User: The target is photoactive yellow protein from Pseudomonas: MNLTFEETSIQTLLAAPDQLDALDFGVIGFDEASEVVIYNTFEAKSAALRQARVLGKNLFLEIAPCLNNALVAQRFENEPELDVIISYVLALRMRPIPVRLRLLKNTDNNTRFLLVEWA

The starting binder is this nanobody, numbered sequentially rather than by an antibody scheme: QVQLVESGGGLVQAGGSLRLSCAASGRILIVLRMGWYRQAPGKQRELVAAINYNGYTNYGDFVKGRFTISRGNAKNTVYLQMNSLSVEDTAVYYCAAYVLLLDPETGEVEGDTDYWGQGTQVTVSS

In silico complex, binder last:
Amino acid sequence: MNLTFEETSIQTLLAAPDQLDALDFGVIGFDEASEVVIYNTFEAKSAALRQARVLGKNLFLEIAPCLNNALVAQRFENEPELDVIISYVLALRMRPIPVRLRLLKNTDNNTRFLLVEWA
Amino acid sequence: QVQLVESGGGLVQAGGSLRLSCAASGRILIVLRMGWYRQAPGKQRELVAAINYNGYTNYGDFVKGRFTISRGNAKNTVYLQMNSLSVEDTAVYYCAAYVLLLDPETGEVEGDTDYWGQGTQVTVSS
Repeated sequence: MNLTFEETSIQTLLAAPDQLDALDFGVIGFDEASEVVIYNTFEAKSAALRQARVLGKNLFLEIAPCLNNALVAQRFENEPELDVIISYVLALRMRPIPVRLRLLKNTDNNTRFLLVEWA
Repeated sequence: QVQLVESGGGLVQAGGSLRLSCAASGRILIVLRMGWYRQAPGKQRELVAAINYNGYTNYGDFVKGRFTISRGNAKNTVYLQMNSLSVEDTAVYYCAAYVLLLDPETGEVEGDTDYWGQGTQVTVSS
């Protein structure tokens, strides 16, 4: 399965959760309560957060509070469908890091995704 | 369709132990998260323990090392070993799983959702 940041879909990401660790971009899957259910190794390495510390935690309250705003978290709450790439600056440990974020949500799936392209 | 079958609850004296079991059955599925929540009367449901798809575990703060969650070989079964039980542990314990439902003919994901068991009562007497 050849997945790219721009072309993948929620259905494709869900089809092989065990293959997501081979990707060269971050993959964060979370449920309707914003609990993290998928967190690939690329994101863990890039964000310097171990999967064990992220899985099962609230994405916007516990893991990435810098995303708890109108640009990201509120869009997931308020929009029934999302497929958008935005430029963003992550504030990790007081260090600004430019990334691209891809916000994925649809009405057919309860799992939502935040994809992170580093660099 | 999918059933979570719980067992192992009951009455136990303070300081004692219980082992809960839960199995998901009924359809071909992949379990992303499976575990136990509890609810005492008049209180909100709270996480006890869960296992995620890659084997990592989470525990509620009140567990304080007394409980251990583990997963069976088939990855659709979880066990909760509860030691050093106290009266404050009295509650209904619910098995819950977040799963991917697979089409048996194509293997494609048809759904992704939570399932909840009916709950099993755990009562700790002093």

Reply: All structures and outcomes here are computed predictions, untested by experiment.

User: Binder Tyr53 in CDR2 lies against target Val37, Ile38 and Leu55 and hydrogen-bonds to Tyr39's backbone. Does p.Tyr53Phe leave binding unchanged?

Reply: No, predicted binding drops sharply, and the variant has no reliable placement. Phenylalanine lacks only the hydroxyl, suggesting that this group helps anchor the ring.

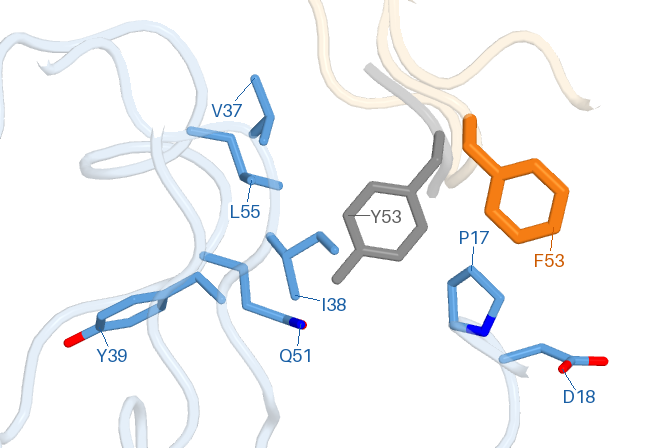
Mutation p.Tyr53Phe is overlaid on the earlier pose, old side chain gray and new orange, with target residues including Val37, Ile38 and Tyr39 in blue. Dashes in these pictures mark polar contacts in a single prediction; the text goes by what most predictions agree on, which may be fewer bonds.

User: Binder Asn54 only grazes target Gln51 and Leu55. Would p.Asn54Gln tighten or loosen the grip?

Reply: Loosen it greatly, by prediction. No dependable complex emerges, which such faint contacts don't explain.

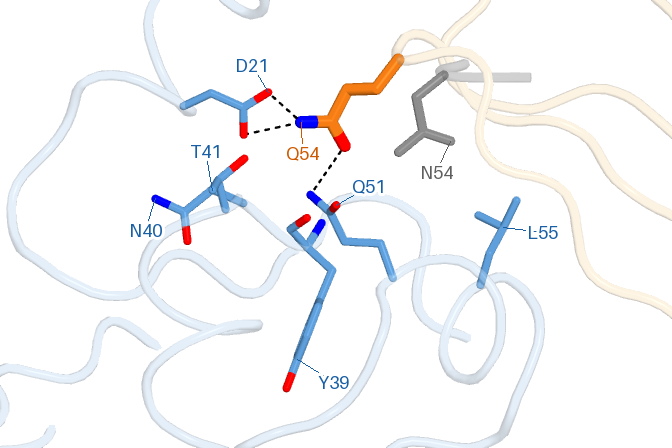
Mutation p.Asn54Gln is shown with target Tyr39, Gln51 and Leu55.

User: Binder Arg33 in CDR1 forms salt bridges with target Asp31 and Glu35. Would p.Arg33Lys hurt how the binder sticks?

Reply: Yes, it's predicted to hurt badly, leaving the docking uncertain. Lysine keeps the charge, so arginine's reach and broad, forked tip probably matter.

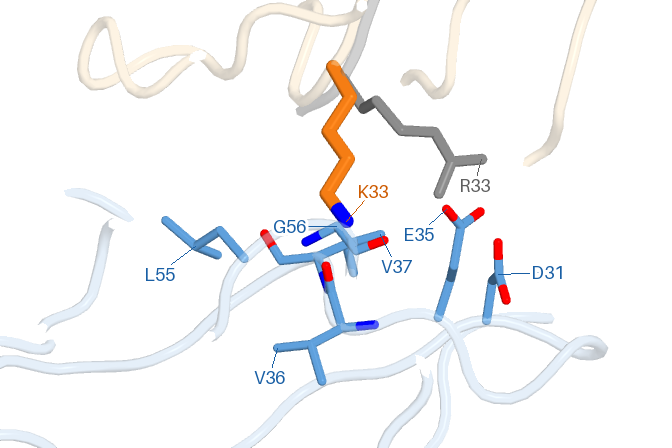
Mutation p.Arg33Lys is overlaid near target Asp31 and Glu35.

User: Binder Asn52 rests on target Leu55. What happens to binding with p.Asn52Thr?

Reply: Predicted binding deteriorates severely, with no trustworthy arrangement. Threonine branches close to the backbone and may fit this spot poorly.

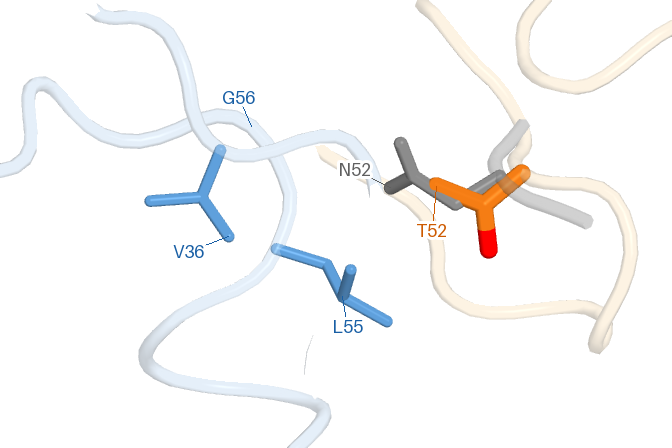
Mutation p.Asn52Thr is overlaid near target Val36, Leu55 and Gly56.

User: Binder Leu32 in CDR1 nestles against target Pro17 and Ile38. Good or bad for binding: p.Leu32Met?

Reply: Very bad, as modelled, and the binder's position becomes unclear. Both residues are hydrophobic, but branched leucine may suit this patch better than flexible methionine.

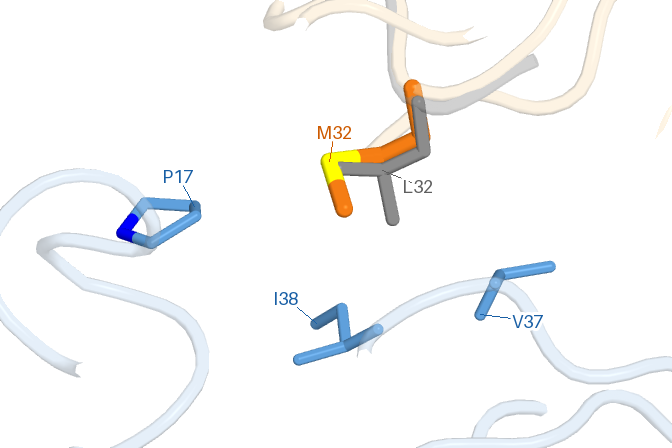
Mutation p.Leu32Met is overlaid near target Pro17, Val37 and Ile38.

User: Back at binder Asn54, which brushes target Gln51 and Leu55, does p.Asn54His leave binding unchanged?

Reply: No, computed binding falls steeply, without a credible complex. The contacts offer no explanation. Since glutamine also fares poorly, asparagine may support the loop's shape.

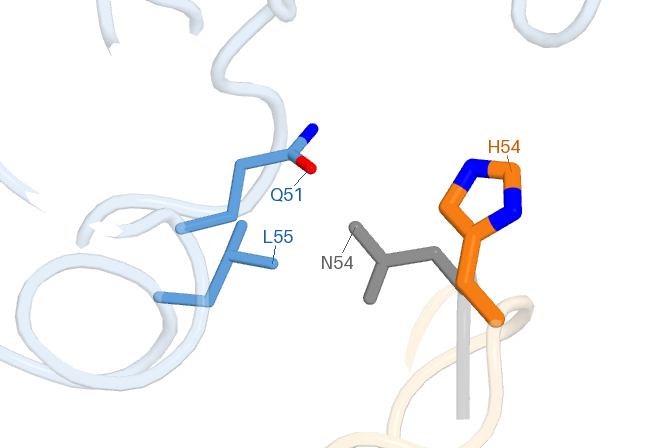
Mutation p.Asn54His is overlaid near target Gln51 and Leu55.

User: Binder Tyr56 in CDR2 leans on Gln51 and Ala52 in a target helix. Would p.Tyr56Asn tighten or loosen the grip?

Reply: It is expected to loosen it greatly. No clear binding mode remains, perhaps because small, polar asparagine cannot replace the ring's nonpolar surface.

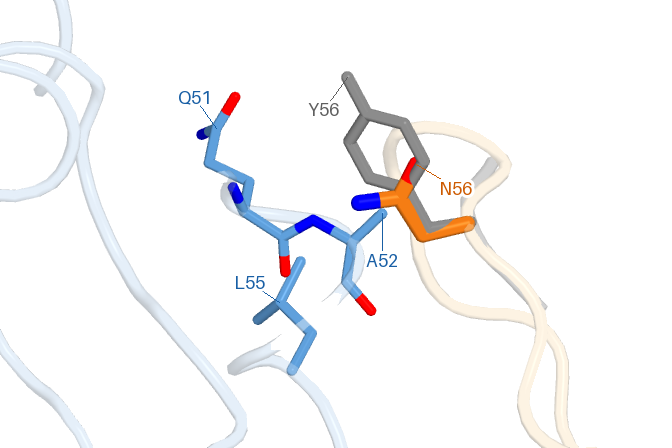
Mutation p.Tyr56Asn is overlaid near target Gln51, Ala52 and Leu55.

User: Binder Asp112 in CDR3 touches target Leu14 and hydrogen-bonds with the target loop at Asn109, Asn110 and Thr111. Would p.Asp112Lys hurt binding?

Reply: Yes, it's predicted to hurt severely, and the binder cannot be placed with confidence. Long, positive lysine probably disrupts this close network of hydrogen bonds.

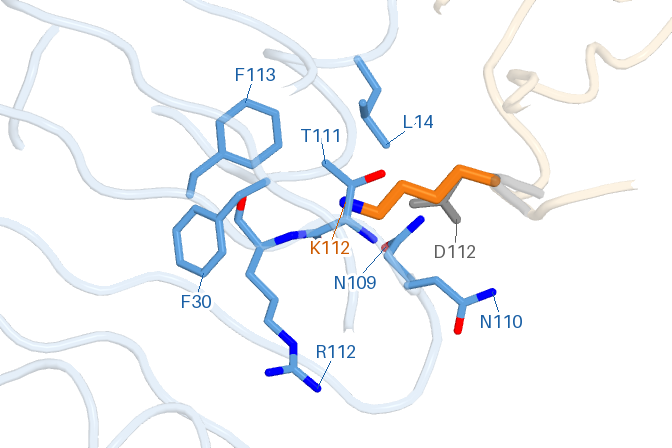
Mutation p.Asp112Lys is overlaid near target Leu14, Asn109, Asn110 and Thr111.

User: Binder Tyr98 in CDR3 presses on target Asp31 and Val37 and hydrogen-bonds to Thr111. What happens with p.Tyr98Asp?

Reply: Modelled binding deteriorates drastically, leaving no convincing fit. Losing the ring and bringing negative charge near target Asp31 could both contribute.

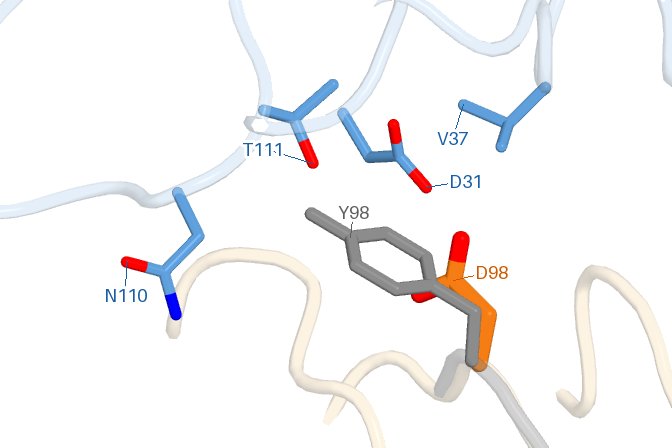
Mutation p.Tyr98Asp is overlaid near target Asp31, Val37 and Thr111.

User: Binder Thr113 scarcely reaches target Asn110. Good or bad for binding: p.Thr113Asn?

Reply: Bad, in the prediction. Asparagine gains a hydrogen bond to target Asn110, but binder Asp112 loses contact with target Leu14. The new bond may come at the cost of shifting CDR3. The starting sequence remains the working design.

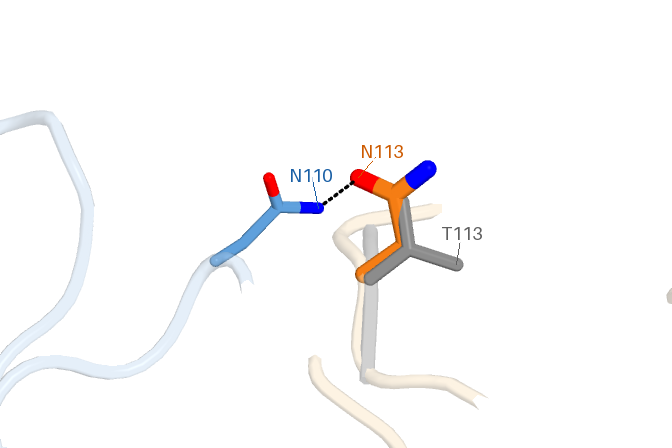
Mutation p.Thr113Asn is shown with target Asn110.

User: Returning to binder Asp112, against target Leu14 and bonded to the Asn109 to Thr111 loop, does p.Asp112Ser leave binding unchanged?

Reply: No, predicted binding goes up, and this variant becomes the working design. Serine gives up aspartate's packing but still hydrogen-bonds with target Asn109, Asn110 and Thr111. A small, neutral side chain may satisfy this loop without the cost of burying a charge.

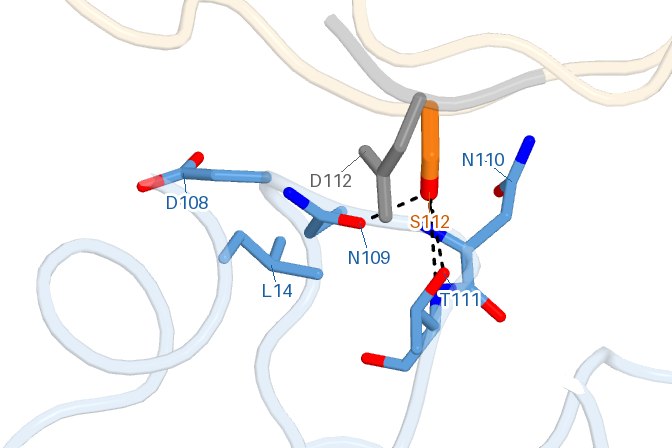
Mutation p.Asp112Ser is shown with target Leu14, Asn109, Asn110 and Thr111.

User: In that working design, Tyr56 still meets target Gln51 and Ala52. Would p.Tyr56Arg tighten or loosen the grip?

Reply: Loosen it greatly, as computed, with no reliable docking. Taken with the asparagine result, this suggests the patch prefers a nonpolar partner.

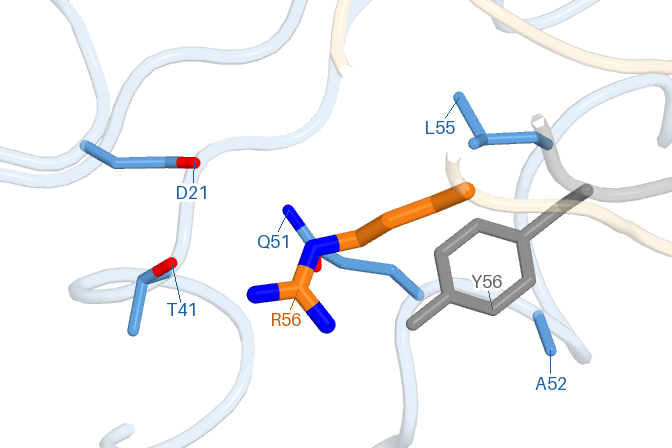
Mutation p.Tyr56Arg is shown with target Gln51, Ala52 and Leu55.

User: Binder Asn58 in CDR2 hydrogen-bonds to the backbone of target Leu55. Would p.Asn58Leu hurt how the binder sticks?

Reply: Yes, it's predicted to hurt. Leucine settles against target Gly56, and binder Arg33 loses its packing against target Glu35. The new contact probably cannot repay the missing hydrogen bond.

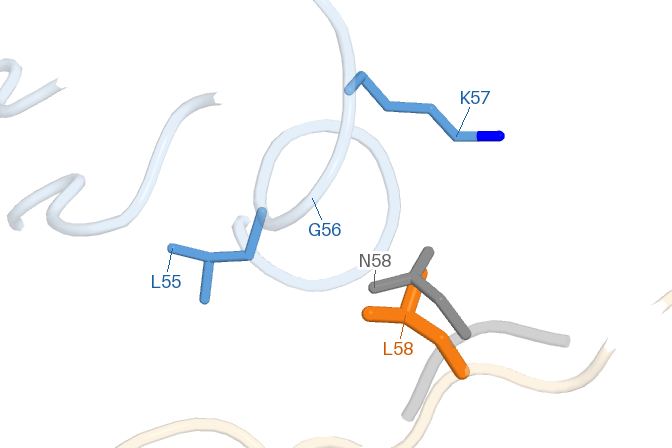
Mutation p.Asn58Leu is shown with target Leu55, Gly56 and Lys57.

User: Binder Tyr98 still contacts target Asp31, Val37 and Thr111. What happens when the binder carries p.Tyr98Asn?

Reply: Binding is expected to deteriorate sharply, and the complex is uncertain. Neutral asparagine suffers as aspartate does, so losing tyrosine's bulk and reach is a likelier cause than charge alone.

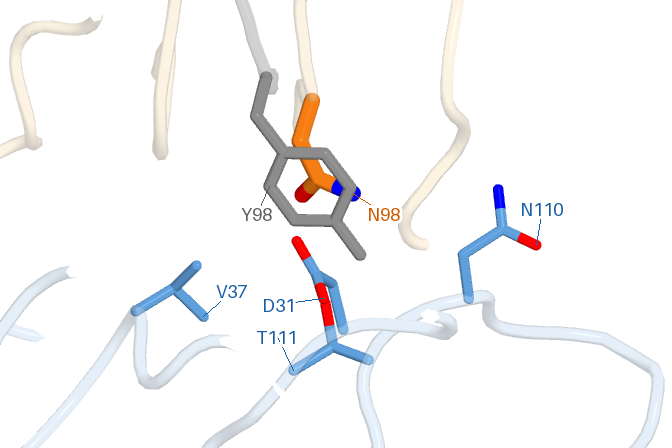
Mutation p.Tyr98Asn is shown with target Asp31, Val37 and Thr111.

User: Binder Tyr53 now sits against target Pro17, Val37 and Ile38. Good or bad for binding: p.Tyr53Val?

Reply: Very bad, by prediction, with no dependable placement. Valine is hydrophobic but probably too short to span this patch.

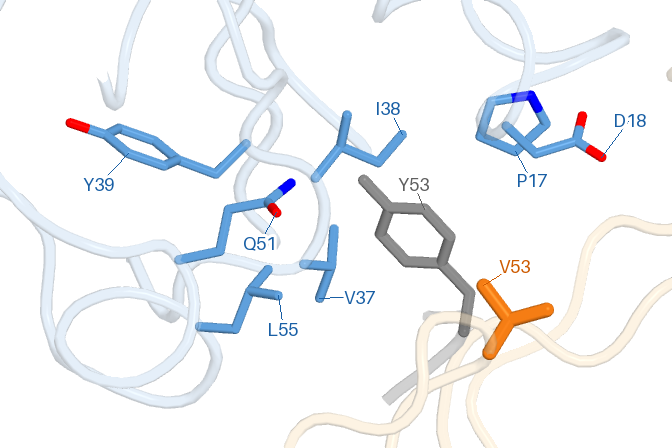
Mutation p.Tyr53Val is overlaid near target Pro17, Val37 and Ile38.

User: Does p.Tyr53Asp, replacing the same ring on those same target residues, leave binding unchanged?

Reply: No, modelled binding plunges, and the binder's orientation is unresolved. A short, charged side chain likely suits this nonpolar surface poorly.

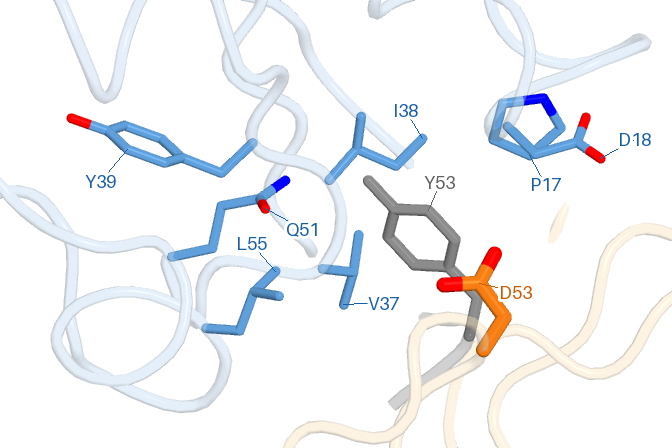
Mutation p.Tyr53Asp is overlaid near target Pro17, Asp18, Val37 and Ile38.

User: With binder Tyr56 resting on target Gln51 and Ala52, would p.Tyr56Ile tighten or loosen the grip?

Reply: Tighten it, in the prediction, so the mutation joins p.Asp112Ser in the working design. Isoleucine keeps both contacts and adds target Leu55. Binder Asn58 switches its hydrogen bond from the backbone of target Leu55 to that of Ala52, while binder Arg33 loses its salt bridge to target Asp31 and its packing against Glu35. A snugger hydrophobic fit may outweigh those losses.

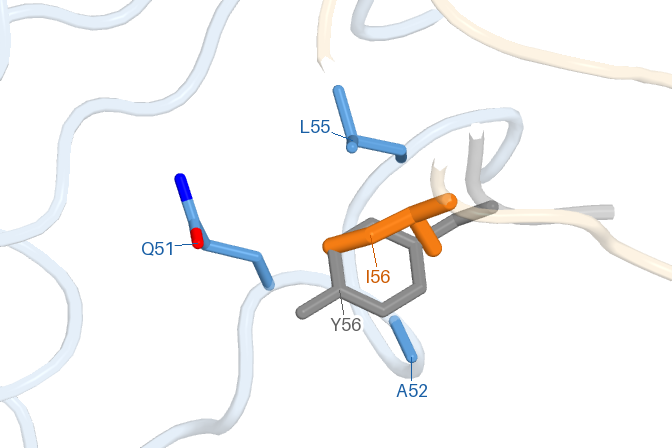
Mutation p.Tyr56Ile is shown with target Gln51, Ala52 and Leu55.

User: Here binder Tyr53 lies on target Pro17, Val37 and Ile38 and hydrogen-bonds to Tyr39's backbone. Would p.Tyr53Phe hurt in this setting?

Reply: Yes, it's predicted to hurt badly. Phenylalanine touches only target Pro17 and Asp18. Binder Arg33 regains its bridge to target Asp31, binder Tyr37 hydrogen-bonds to target Glu35, and binder Asn58 returns from target Ala52 to Leu55. These gains apparently cannot replace the hydroxyl's bond and the ring's hold on the target strand.

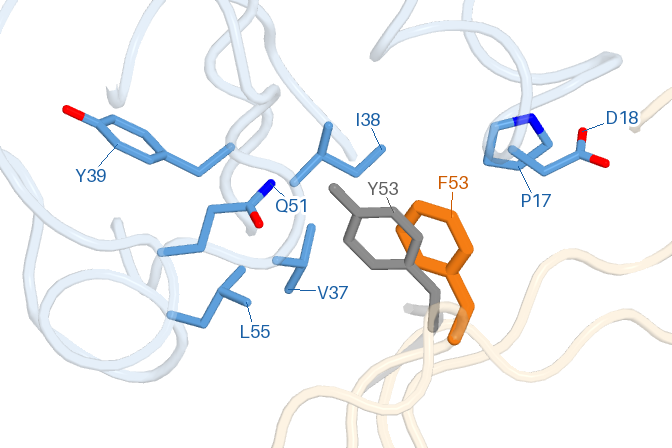
Mutation p.Tyr53Phe is shown with target Pro17, Asp18, Val37, Ile38 and Tyr39.

User: Which design comes out best?

Reply: The one carrying p.Tyr56Ile and p.Asp112Ser. Its interface is modelled with confidence, and it is predicted to bind far better than the start: QVQLVESGGGLVQAGGSLRLSCAASGRILIVLRMGWYRQAPGKQRELVAAINYNGITNYGDFVKGRFTISRGNAKNTVYLQMNSLSVEDTAVYYCAAYVLLLDPETGEVEGSTDYWGQGTQVTVSS

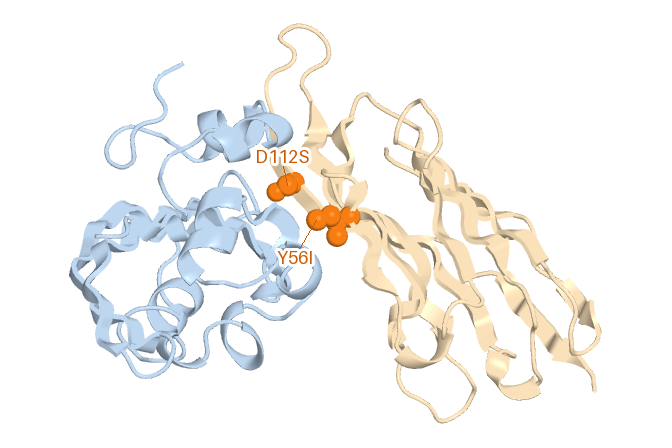
The whole final complex shows the target in pale blue and the binder in pale orange, with binder Ile56 and Ser112 as orange spheres.

User: What does this target want from a binder?

Reply: The predictions favor tyrosines at binder positions 53 and 98, each combining a ring against target Val37 with a hydrogen bond, to Tyr39's backbone and to Thr111 respectively. They favor branched hydrophobic residues in binder Leu32, against target Pro17, and binder Ile56, against target Gln51, Ala52 and Leu55. Small polar residues suit the hydrogen-bonding sites: binder Ser112 at the target's Asn109 to Thr111 loop, and binder Asn58 at the target backbone. Binder Leu100 and Val109 cover target Leu14, though no variant tests them.

The predictions disfavor trimming either tyrosine, asparagine or arginine at 56, leucine at 58 and lysine at 112. They also favor keeping binder Leu32, Arg33, Asn52, Asn54 and Thr113, where even mild-looking mutations lower expected binding, sometimes with little direct contact to explain it.